Mutating a minibinder against an LLM class flavin-dependent oxidoreductase

Our target is an LLM class flavin-dependent oxidoreductase from Pseudomonadota, or possibly one domain of it, with this sequence: MELGLFTQPVHRAEKPWATALAEDRESVLLAEKLGFSEVWIGEHFSTKAEQIPSPLMFLASLIEQTSTIRFATGVINLPYHHPVIVAAETAQFDQMSGGRLILGFGPGGLMSDAELFGMEDMPERYRVAMESIDIILALWNAEAPLRFDGEYFPMTLERRVWLSHGVGRMAQTFQKPHPPVALAMVGPGGQTAETIAERDFIPISANFVPVSNLVAQWQSYAQTRERLGKIADPSIWRVCRNVLVTDSDAQAQDILADPDGTFAYYYRYIRGVRQIEEFREHQDKPLPELNALLEVDVALEESVIAGSLASVQERLVDLVDQLGPFGTLVMVGQDWDDPVMWPTSMRRMAEEVMPVLTQHADQLK

We start from this 71-residue minibinder: RTIVERLGAVSGNPEDFLFSAIFLLPYASDDELDDMIDLIEDARDENKDKPGYDEFYNDALDTVKLYRARR

Backbone model:
């Protein structure tokens, strides 16, 4: 069982951008030093709290300072990009990193981005994203003539071709047939899990959904794989969770009880950005009241695995018992201001928790 | 606000509806789940002529039915 890092990131809005970017770079460098297998970086355009608009640009700055960690986009929001540019830039990154790229794609999940880009209709964004994926897959390693009769991105390259001199030869990926493609699973199953299963994509499950949703997501994926005569190999399943190893259970409870603590801030932000119009008249309420309106305490209790080493190990062993031996636990980075606690938690996860989980998962196989 | 009132407020937006269901339904009572099924079916019918909307309302309905059946 592998250990990964995910970060959107979500920082407090008053933090200077250069400081936030430096902290995010340091988190990735530490993750490689500790033997994390992969890092997932989000893409957002309209919020100072989520300050990385180009995960590829951010991750490219880390290629020469790293040697083993895989770089994943979590995710590129395809409706906001032209698919020719995405295909070209992702192939370039794949070459520059020597094949350390995993590509998460999606339709966009931040509603302020959707408003900014004039694309607030989610069913349409989903169709744009699916057409973009088809075009990107067709462009990688391709040669002219090319014709796409798409609803959103009609294009051809049929006349201006000189293949012997490279004109009409599209961007070449390092990984063959292409970099792995991932889609995020948020709902309890259904069509996204079926698409992932049908198209041989990587399933990654969000950190803010209940365990019952994770069970349903995997069941839908696995049933679709079986129906198609394909293997449902849990080694490709990424499961994201908020995890914090503290010196004691009491320390974890103090962190969780703070209405402006790191996890309380994270869940207030994530739940609040989905409901801006609904709670607009409440935005200036005191934090305990705002947290109650957004059900932050319920989210903390259900979705955060925080405690002593022994408590975190027990809860993660129980998670493996409920889900089966999934391939990668993806630890979610947060806006920690303690320079010792979070790096220590990452180290304890890599060195002490993951060996126990791997042994337990192997016994279930 | 009740879970049903919160979903009703976003019933015309299939993305907000599905996302709210994911966050709220693990804690819904059996009566709330039954009311949500009716609400989702009504929202689907009201939007039946909009391309792709039915798929997202069906996902929300499957979400609610899943939690209802686990009891």
């Amino acid at each position: 069982m592998e250990l990964g890092l995910f970060t959107q990131p979500v920082h407090r809005a008053e933090k200077p951008w250069a400081t936030a970017l430096a902290e995010d770079r340091e988190s990735v460098l530490l993750a490689e030093k500790l033997g994390f297998s992969e890092v997932w970086i989000g893409e957002h355009f309209s919020t100072k709290a989520e300050q990385i608009p180009s995960p590829l640009m951010f991750l490219a700055s880390l290629i020469e300072q790293t040697s083993t960690i895989r770089f994943a986009t979590g995710v590129i929001n395809l409706p906001y990009h032209h698919p020719v540019i995405v295909a070209a830039e992702t192939a370039q990154f794949d070459q520059m990193s020597g094949g350390r790229l995993i590509l998460g794609f999606g339709p966009g999940g931040l509603m302020s981005d959707a408003e900014l880009f004039g694309m607030e209709d989610m069913p349409e964004r989903y169709r744009v994203a699916m057409e973009s994926i088809d075009i990107i897959l067709a462009l990688w390693n391709a040669e002219a003539p090319l014709r796409f009769d798409g609803e959103y991105f009609p294009m051809t390259l049929e006349r201006r071709v000189w293949l012997s001199h490279g004109v009409g030869r599209m961007a070449q990926t390092f990984q063959k047939p292409h970099p792995p493609v991932a889609l995020a699973m948020v709902g309890p199953g259904g069509q996204t899990a079926e698409t992932i299963a049908e198209r041989d994509f990587i399933p990654i499950s969000a950190n803010f959904v209940p365990v019952s949703n994770l069970v349903a997501q995997w069941q839908s994926y696995a049933q679709t794989r079986e129906r198609l005569g394909k293997i449902a190999d849990p080694s490709i399943w990424r499961v994201c969770r908020n995890v914090l190893v503290t010196d004691s259970d009491a320390q974890a409870q103090d962190i969780l009880a703070d209405p402006d603590g790191t996890f309380a801030y994270y869940y207030r932000y994530i739940r609040g950005v989905r409901q801006i119009e609904e709670f607009r008249e409440h935005q200036d309420k005191p934090l305990p009241e705002l947290n109650a309106l957004l059900e932050v305490d319920v989210a903390l209790e259900e979705s955060v695995i925080a405690g002593s080493l022994a408590s975190v190990q027990e809860r993660l062993v129980d998670l493996v018992d409920q889900l089966g031996p999934f391939g990668t636990l993806v630890m979610v980075g947060q806006d920690w201001d303690d320079p010792v606690m979070w790096p220590t938690s990452m180290r304890r996860m890599a060195e002490e928790v993951m060996p126990v989980l791997t042994q337990h998962a192997d016994q279930l196989k | 606000r009740t879970i049903v009132e919160r979903l009703g407020a976003v019933s015309g937006n299939p993305e907000d509806f599905l996302f709210s269901a994911i966050f709220l339904l693990p804690y819904a009572s059996d009566d709330e789940l039954d009311d949500m099924i009716d609400l989702i079916e009504d929202a689907r019918d009201e939007n039946k002529d909009k391309p792709g909307y039915d798929e997202f309302y069906n996902d929300a309905l499957d979400t609610v039915k899943l939690y209802r059946a686990r009891r």

All the structures and outcomes we discuss are a model's predictions, and none has been checked at the bench.

We begin with R6L/P26R, and predicted affinity falls. In the binder's first helix a charged arginine becomes a hydrophobic leucine, while in its second helix a rigid proline becomes a long, flexible arginine. The model cannot settle on where either version sits on the target, so we have no contacts to explain the result. The starting design remains our best so far, which I will call the incumbent.

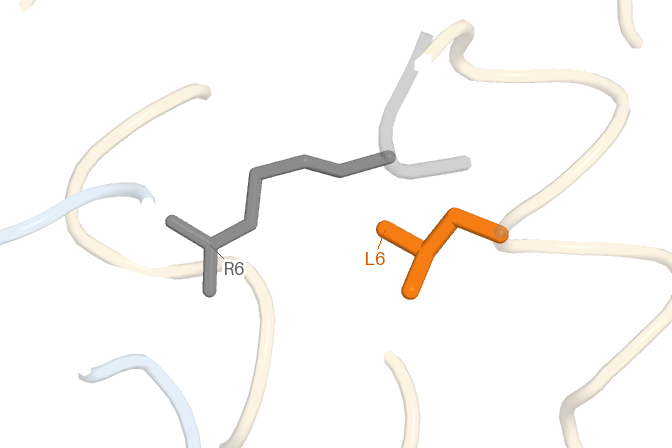
R6L is shown with the old binder laid onto the new pose, the old side chain gray and the new one orange; target residues would be blue, but none is near enough to draw. Dashes in these pictures mark polar contacts in a single prediction; a bond that most other predictions lack is treated as absent in the text.

The next step, E15R/Y27S, gives a poorer predicted binder. Both mutations lie in the binder's second helix, where one reverses a charge and the other trades an aromatic ring for a small polar group. Again there is no reliable placement before or after, and we cannot divide the blame. Both are discarded.

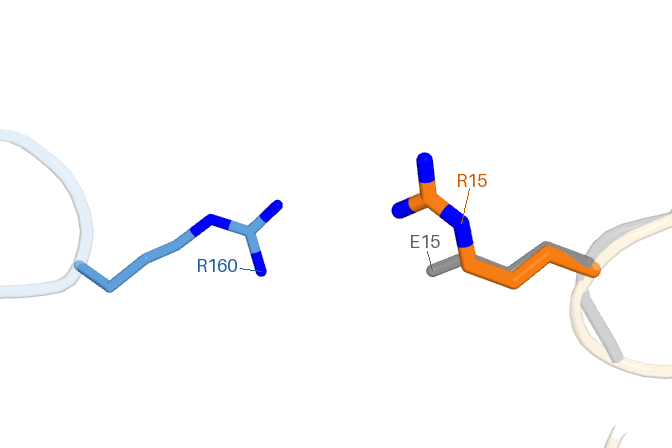
E15R is shown near target R160, with the old binder laid onto the new pose.

Now take Y53N, in the binder's fourth helix, which is expected to reduce affinity. Asparagine can still form hydrogen bonds, but it lacks the broad surface of tyrosine. Whether that is what matters is unclear, because the binding arrangement remains uncertain. We stay with the starting design.

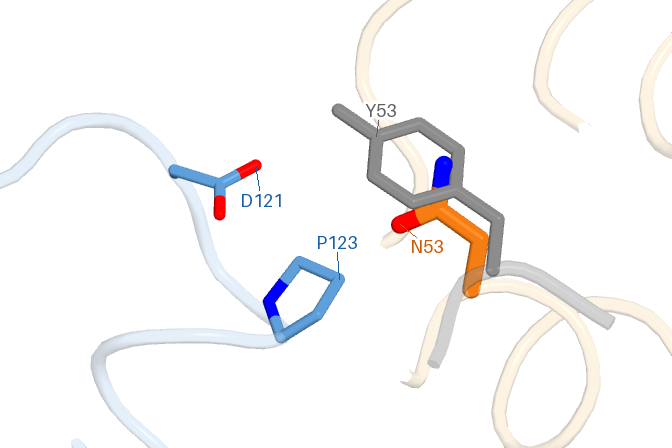
Y53N is shown with target D121 and P123.

With Y27V/E55D, predicted affinity rises, and the model can now place the binder on the target. In the second helix, binder V27 rests against target V298, a natural pairing of small hydrophobic side chains. In the fourth helix, binder D55 keeps the negative charge on a shorter side chain and only grazes target Q191. It is tempting to credit the valine, but the mutations arrive together, so the credit belongs to the pair. Both go into the new incumbent.

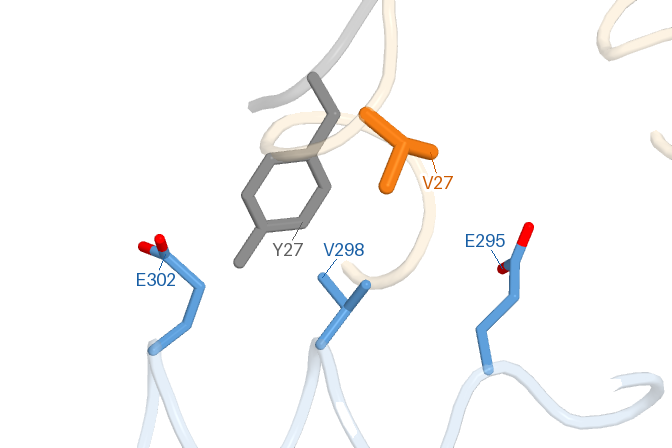
Y27V is shown with target E295, V298 and E302.

Staying at that position, V27F makes the design less likely to bind, by the model. The phenylalanine still meets target V298 and also reaches target E295, while binder F23 gains contact with target F208. So added contact does not guarantee improvement. Perhaps a bulky ring is less comfortable than valine beside that acidic residue, although the contacts alone do not explain the decline. We keep V27.

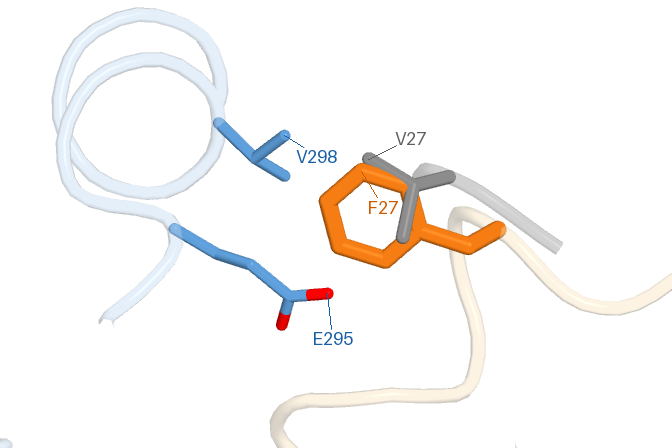
V27F is shown with target E295 and V298.

I22Y, also in the second helix, yields a poorer predicted binder. The isoleucine lies against target P210, whereas the tyrosine lies against target V186 and G187. Other parts of the interface adjust: binder E15 meets target M111, and binder T63 takes over from binder L66 against target P188. My reading is that the larger side chain shifts how the helices sit on these target loops. The isoleucine stays.

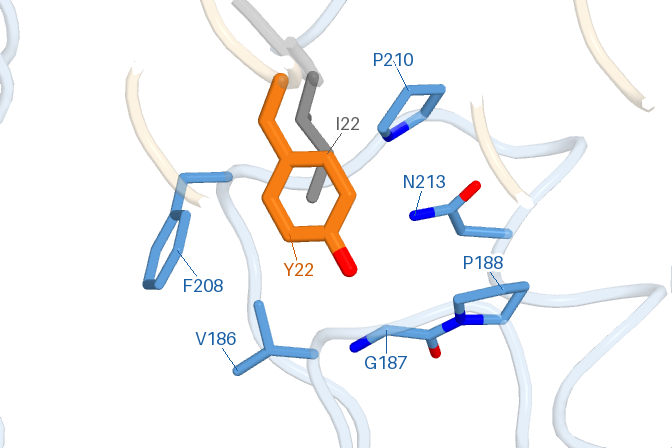
I22Y is shown among target V186, G187, P188, F208, P210 and N213.

Next comes F19Y, and predicted affinity falls sharply. In the incumbent, F19 projects from the second helix to nestle among target V186, F208 and R274. With tyrosine there, the model no longer finds a dependable placement for the binder. The only chemical difference is a hydroxyl group, which suggests that this largely hydrophobic site has little room or no good partner for a polar tip. We keep the phenylalanine.

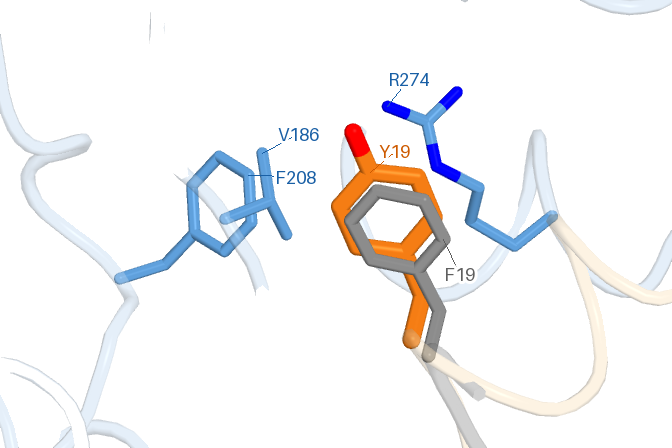
F19Y is shown with target V186, F208 and R274.

P51L, in a binder loop, is expected to enhance affinity. The proline forms a backbone hydrogen bond with target R127; leucine preserves that bond and also leans against the arginine, whose long hydrocarbon stem can suit a hydrophobic neighbour. Further away, binder E15 comes to rest against target R274 and binder R70 gains a hydrogen bond to target Q322, while binder R6 loses its hydrogen bond to target Q275. The benefit may come from the local packing, the wider adjustment or both. L51 joins V27 and D55 in the incumbent.

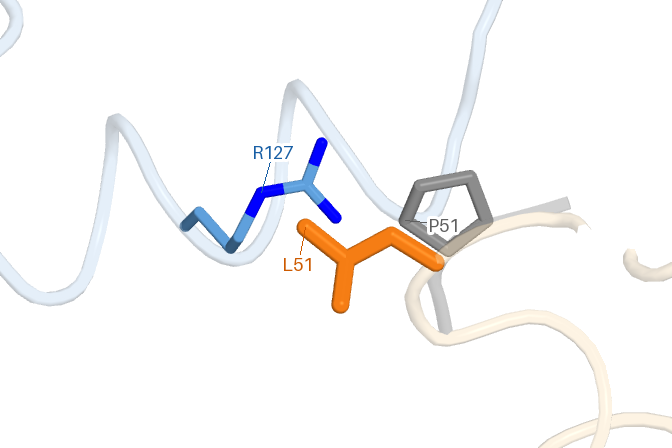
P51L is shown with target R127.

On this updated incumbent, F19Y comes up again, and the design is far less likely to bind, by the model. As before, binder F19 sits among target V186, F208 and R274, and the tyrosine version cannot be placed with any confidence. The improved loop apparently does not compensate for the hydroxyl, and the mutation is dropped.

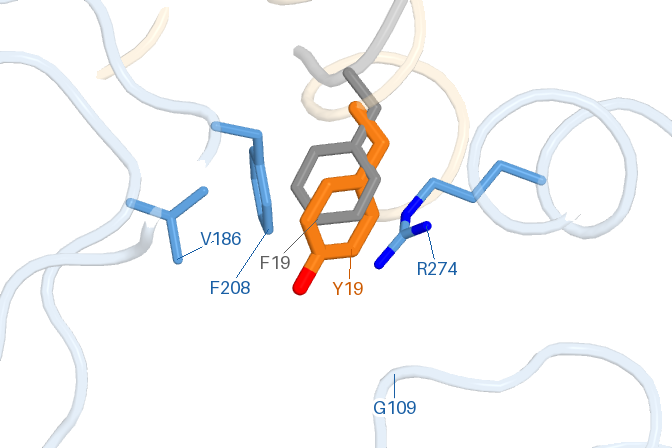
F19Y is shown with target G109, V186, F208 and R274.

L66A, in the fourth helix, makes a much poorer predicted binder. The leucine reaches the ring of target P188, while the short alanine has no consistent partner. Binder D62 also loses touch with target P188, and binder E15 loses both its packing and its salt bridge with target R274, although binder R6 regains its hydrogen bond to target Q275. I infer that the leucine serves as a hydrophobic support that helps position the rest of the interface. It is retained.

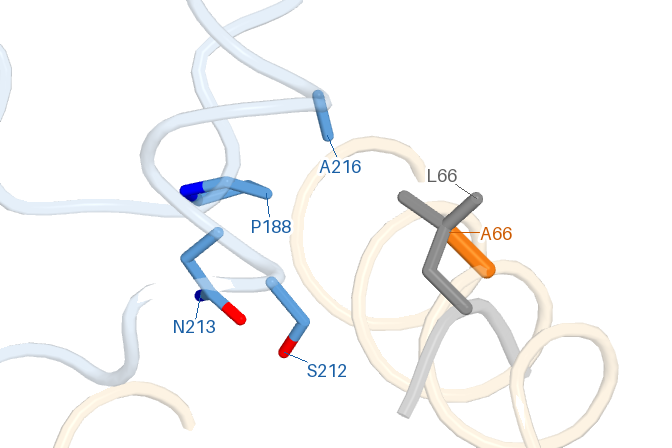
L66A is shown with target P188, S212, N213 and A216.

Back in the second helix, L18N is expected to reduce affinity greatly. You would hardly guess it from the local contacts, since both side chains merely brush target V186 and G187. But binder E15 and D16 lose their salt bridges to target R274, and E15 no longer lies against it. Meanwhile binder R6 meets target E278 and binder T63 meets target P188. Asparagine is polar and less suited to a helix than leucine, so it may unsettle the stretch that presents those acidic residues. The incumbent stands.

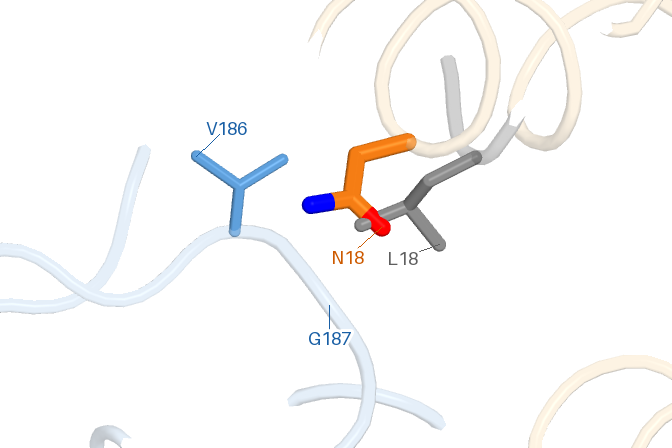
L18N is shown with target V186 and G187.

The following step is F19E/I22L, and predicted affinity falls steeply. Beforehand, binder F19 occupies its site among target V186, F208 and R274, and binder I22 lightly touches target V186, F208, P210 and N213. Afterwards, there is no trustworthy arrangement to inspect. A glutamate might seem a good partner for that arginine, but it removes the ring and brings a charge into hydrophobic surroundings. That is a plausible cause, though we cannot separate it from I22L. Neither is kept.

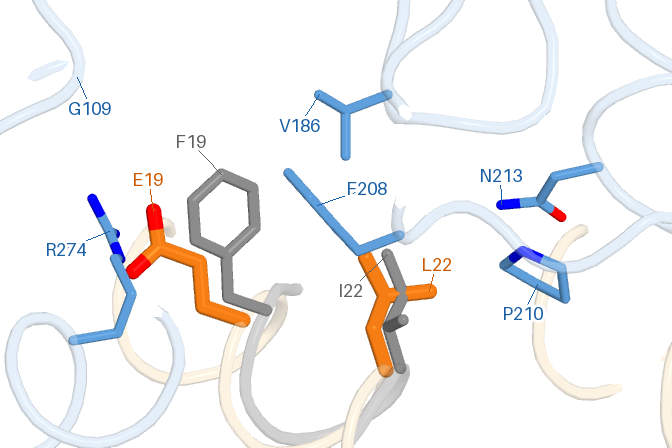
F19E/I22L is shown with target G109, V186, F208, P210, N213 and R274, with the variant laid onto the earlier design's pose.

F17A gives a better predicted binder. Neither phenylalanine nor alanine at this second-helix position makes a lasting contact with the target. The changes appear further along, where binder I22 settles against target F208 and binder F23 against target F208 and I270. Alanine favors helices, and removing the bulky ring may let this one seat more snugly, so the effect looks indirect. A17 is carried forward.

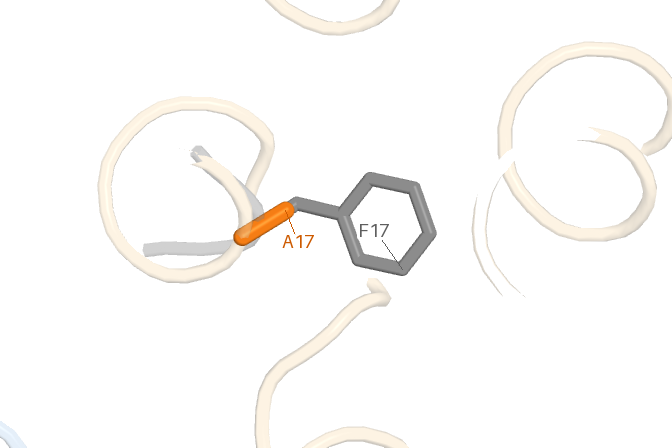
F17A is shown, with no target residue near enough to draw.

With D16L/F19Y, predicted affinity falls. Binder D16 gives up its salt bridge to target R274, and the leucine instead touches target M111, Q275 and E278. This time binder Y19 can be placed, against target F208 and R274, but without the phenylalanine's contact with target V186. Binder E15 loses its salt bridge and packing with target R274 and meets target M111, while binder F23 leaves target F208 and meets target R274 and Q275. The new contacts apparently do not repay the lost charge pairing and hydrophobic fit, though we cannot assign each mutation its share. Both are rejected.

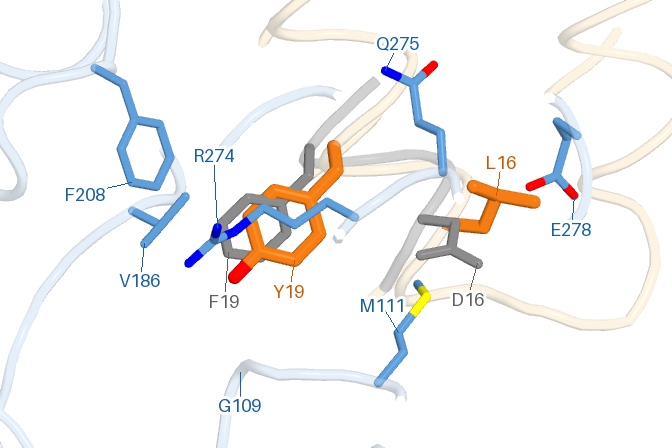
D16L/F19Y is shown with target G109, M111, V186, F208, R274, Q275 and E278.

The best design overall therefore carries F17A/Y27V/P51L/E55D. It is a far better predicted binder than the starting design, and the model is confident about its interface. Here is its sequence: RTIVERLGAVSGNPEDALFSAIFLLPVASDDELDDMIDLIEDARDENKDKLGYDDFYNDALDTVKLYRARR

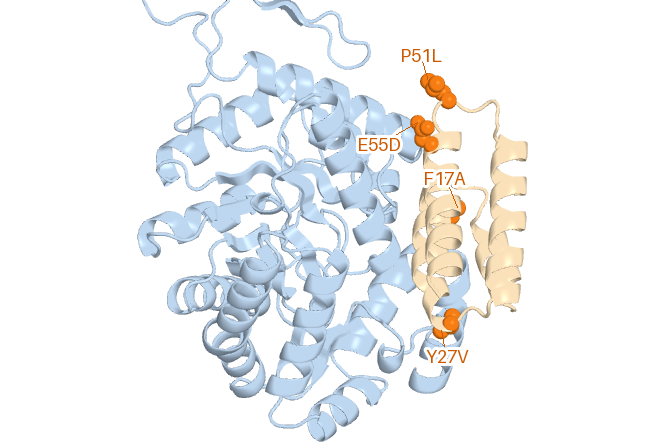
The whole final complex is shown with the target pale blue, the binder pale orange and the side chains that differ from the start as orange spheres.

So what does this target want from a binder? The predictions favor a hydrophobic face on the second helix, with binder L18 against target V186 and G187, binder F19 among target V186, F208 and R274, binder I22 against target F208 and P210, and binder F23 against target F208, I270 and R271. Beside that face they favor acidic side chains: binder E15 and D16 both form salt bridges with target R274, and E15 also pairs with target R125.

Around this centre, the predictions favor leucine at binder position 66 to cover target P188, leucine at binder position 51 to lie along target R127, and alanine over phenylalanine at binder position 17. At binder position 27, which ends up against target E295, compact valine is preferred to phenylalanine. Binder D55 came with that valine, and its own value is unknown.

What the predictions advise against in the binder is a hydroxyl, and probably a charge, at position 19, a polar asparagine at 18, a bulky tyrosine at 22, and a side chain too short to reach at 66. Be wary, too, of mutations that pull the binder's acidic residues away from target R274, even when they bring new contacts elsewhere.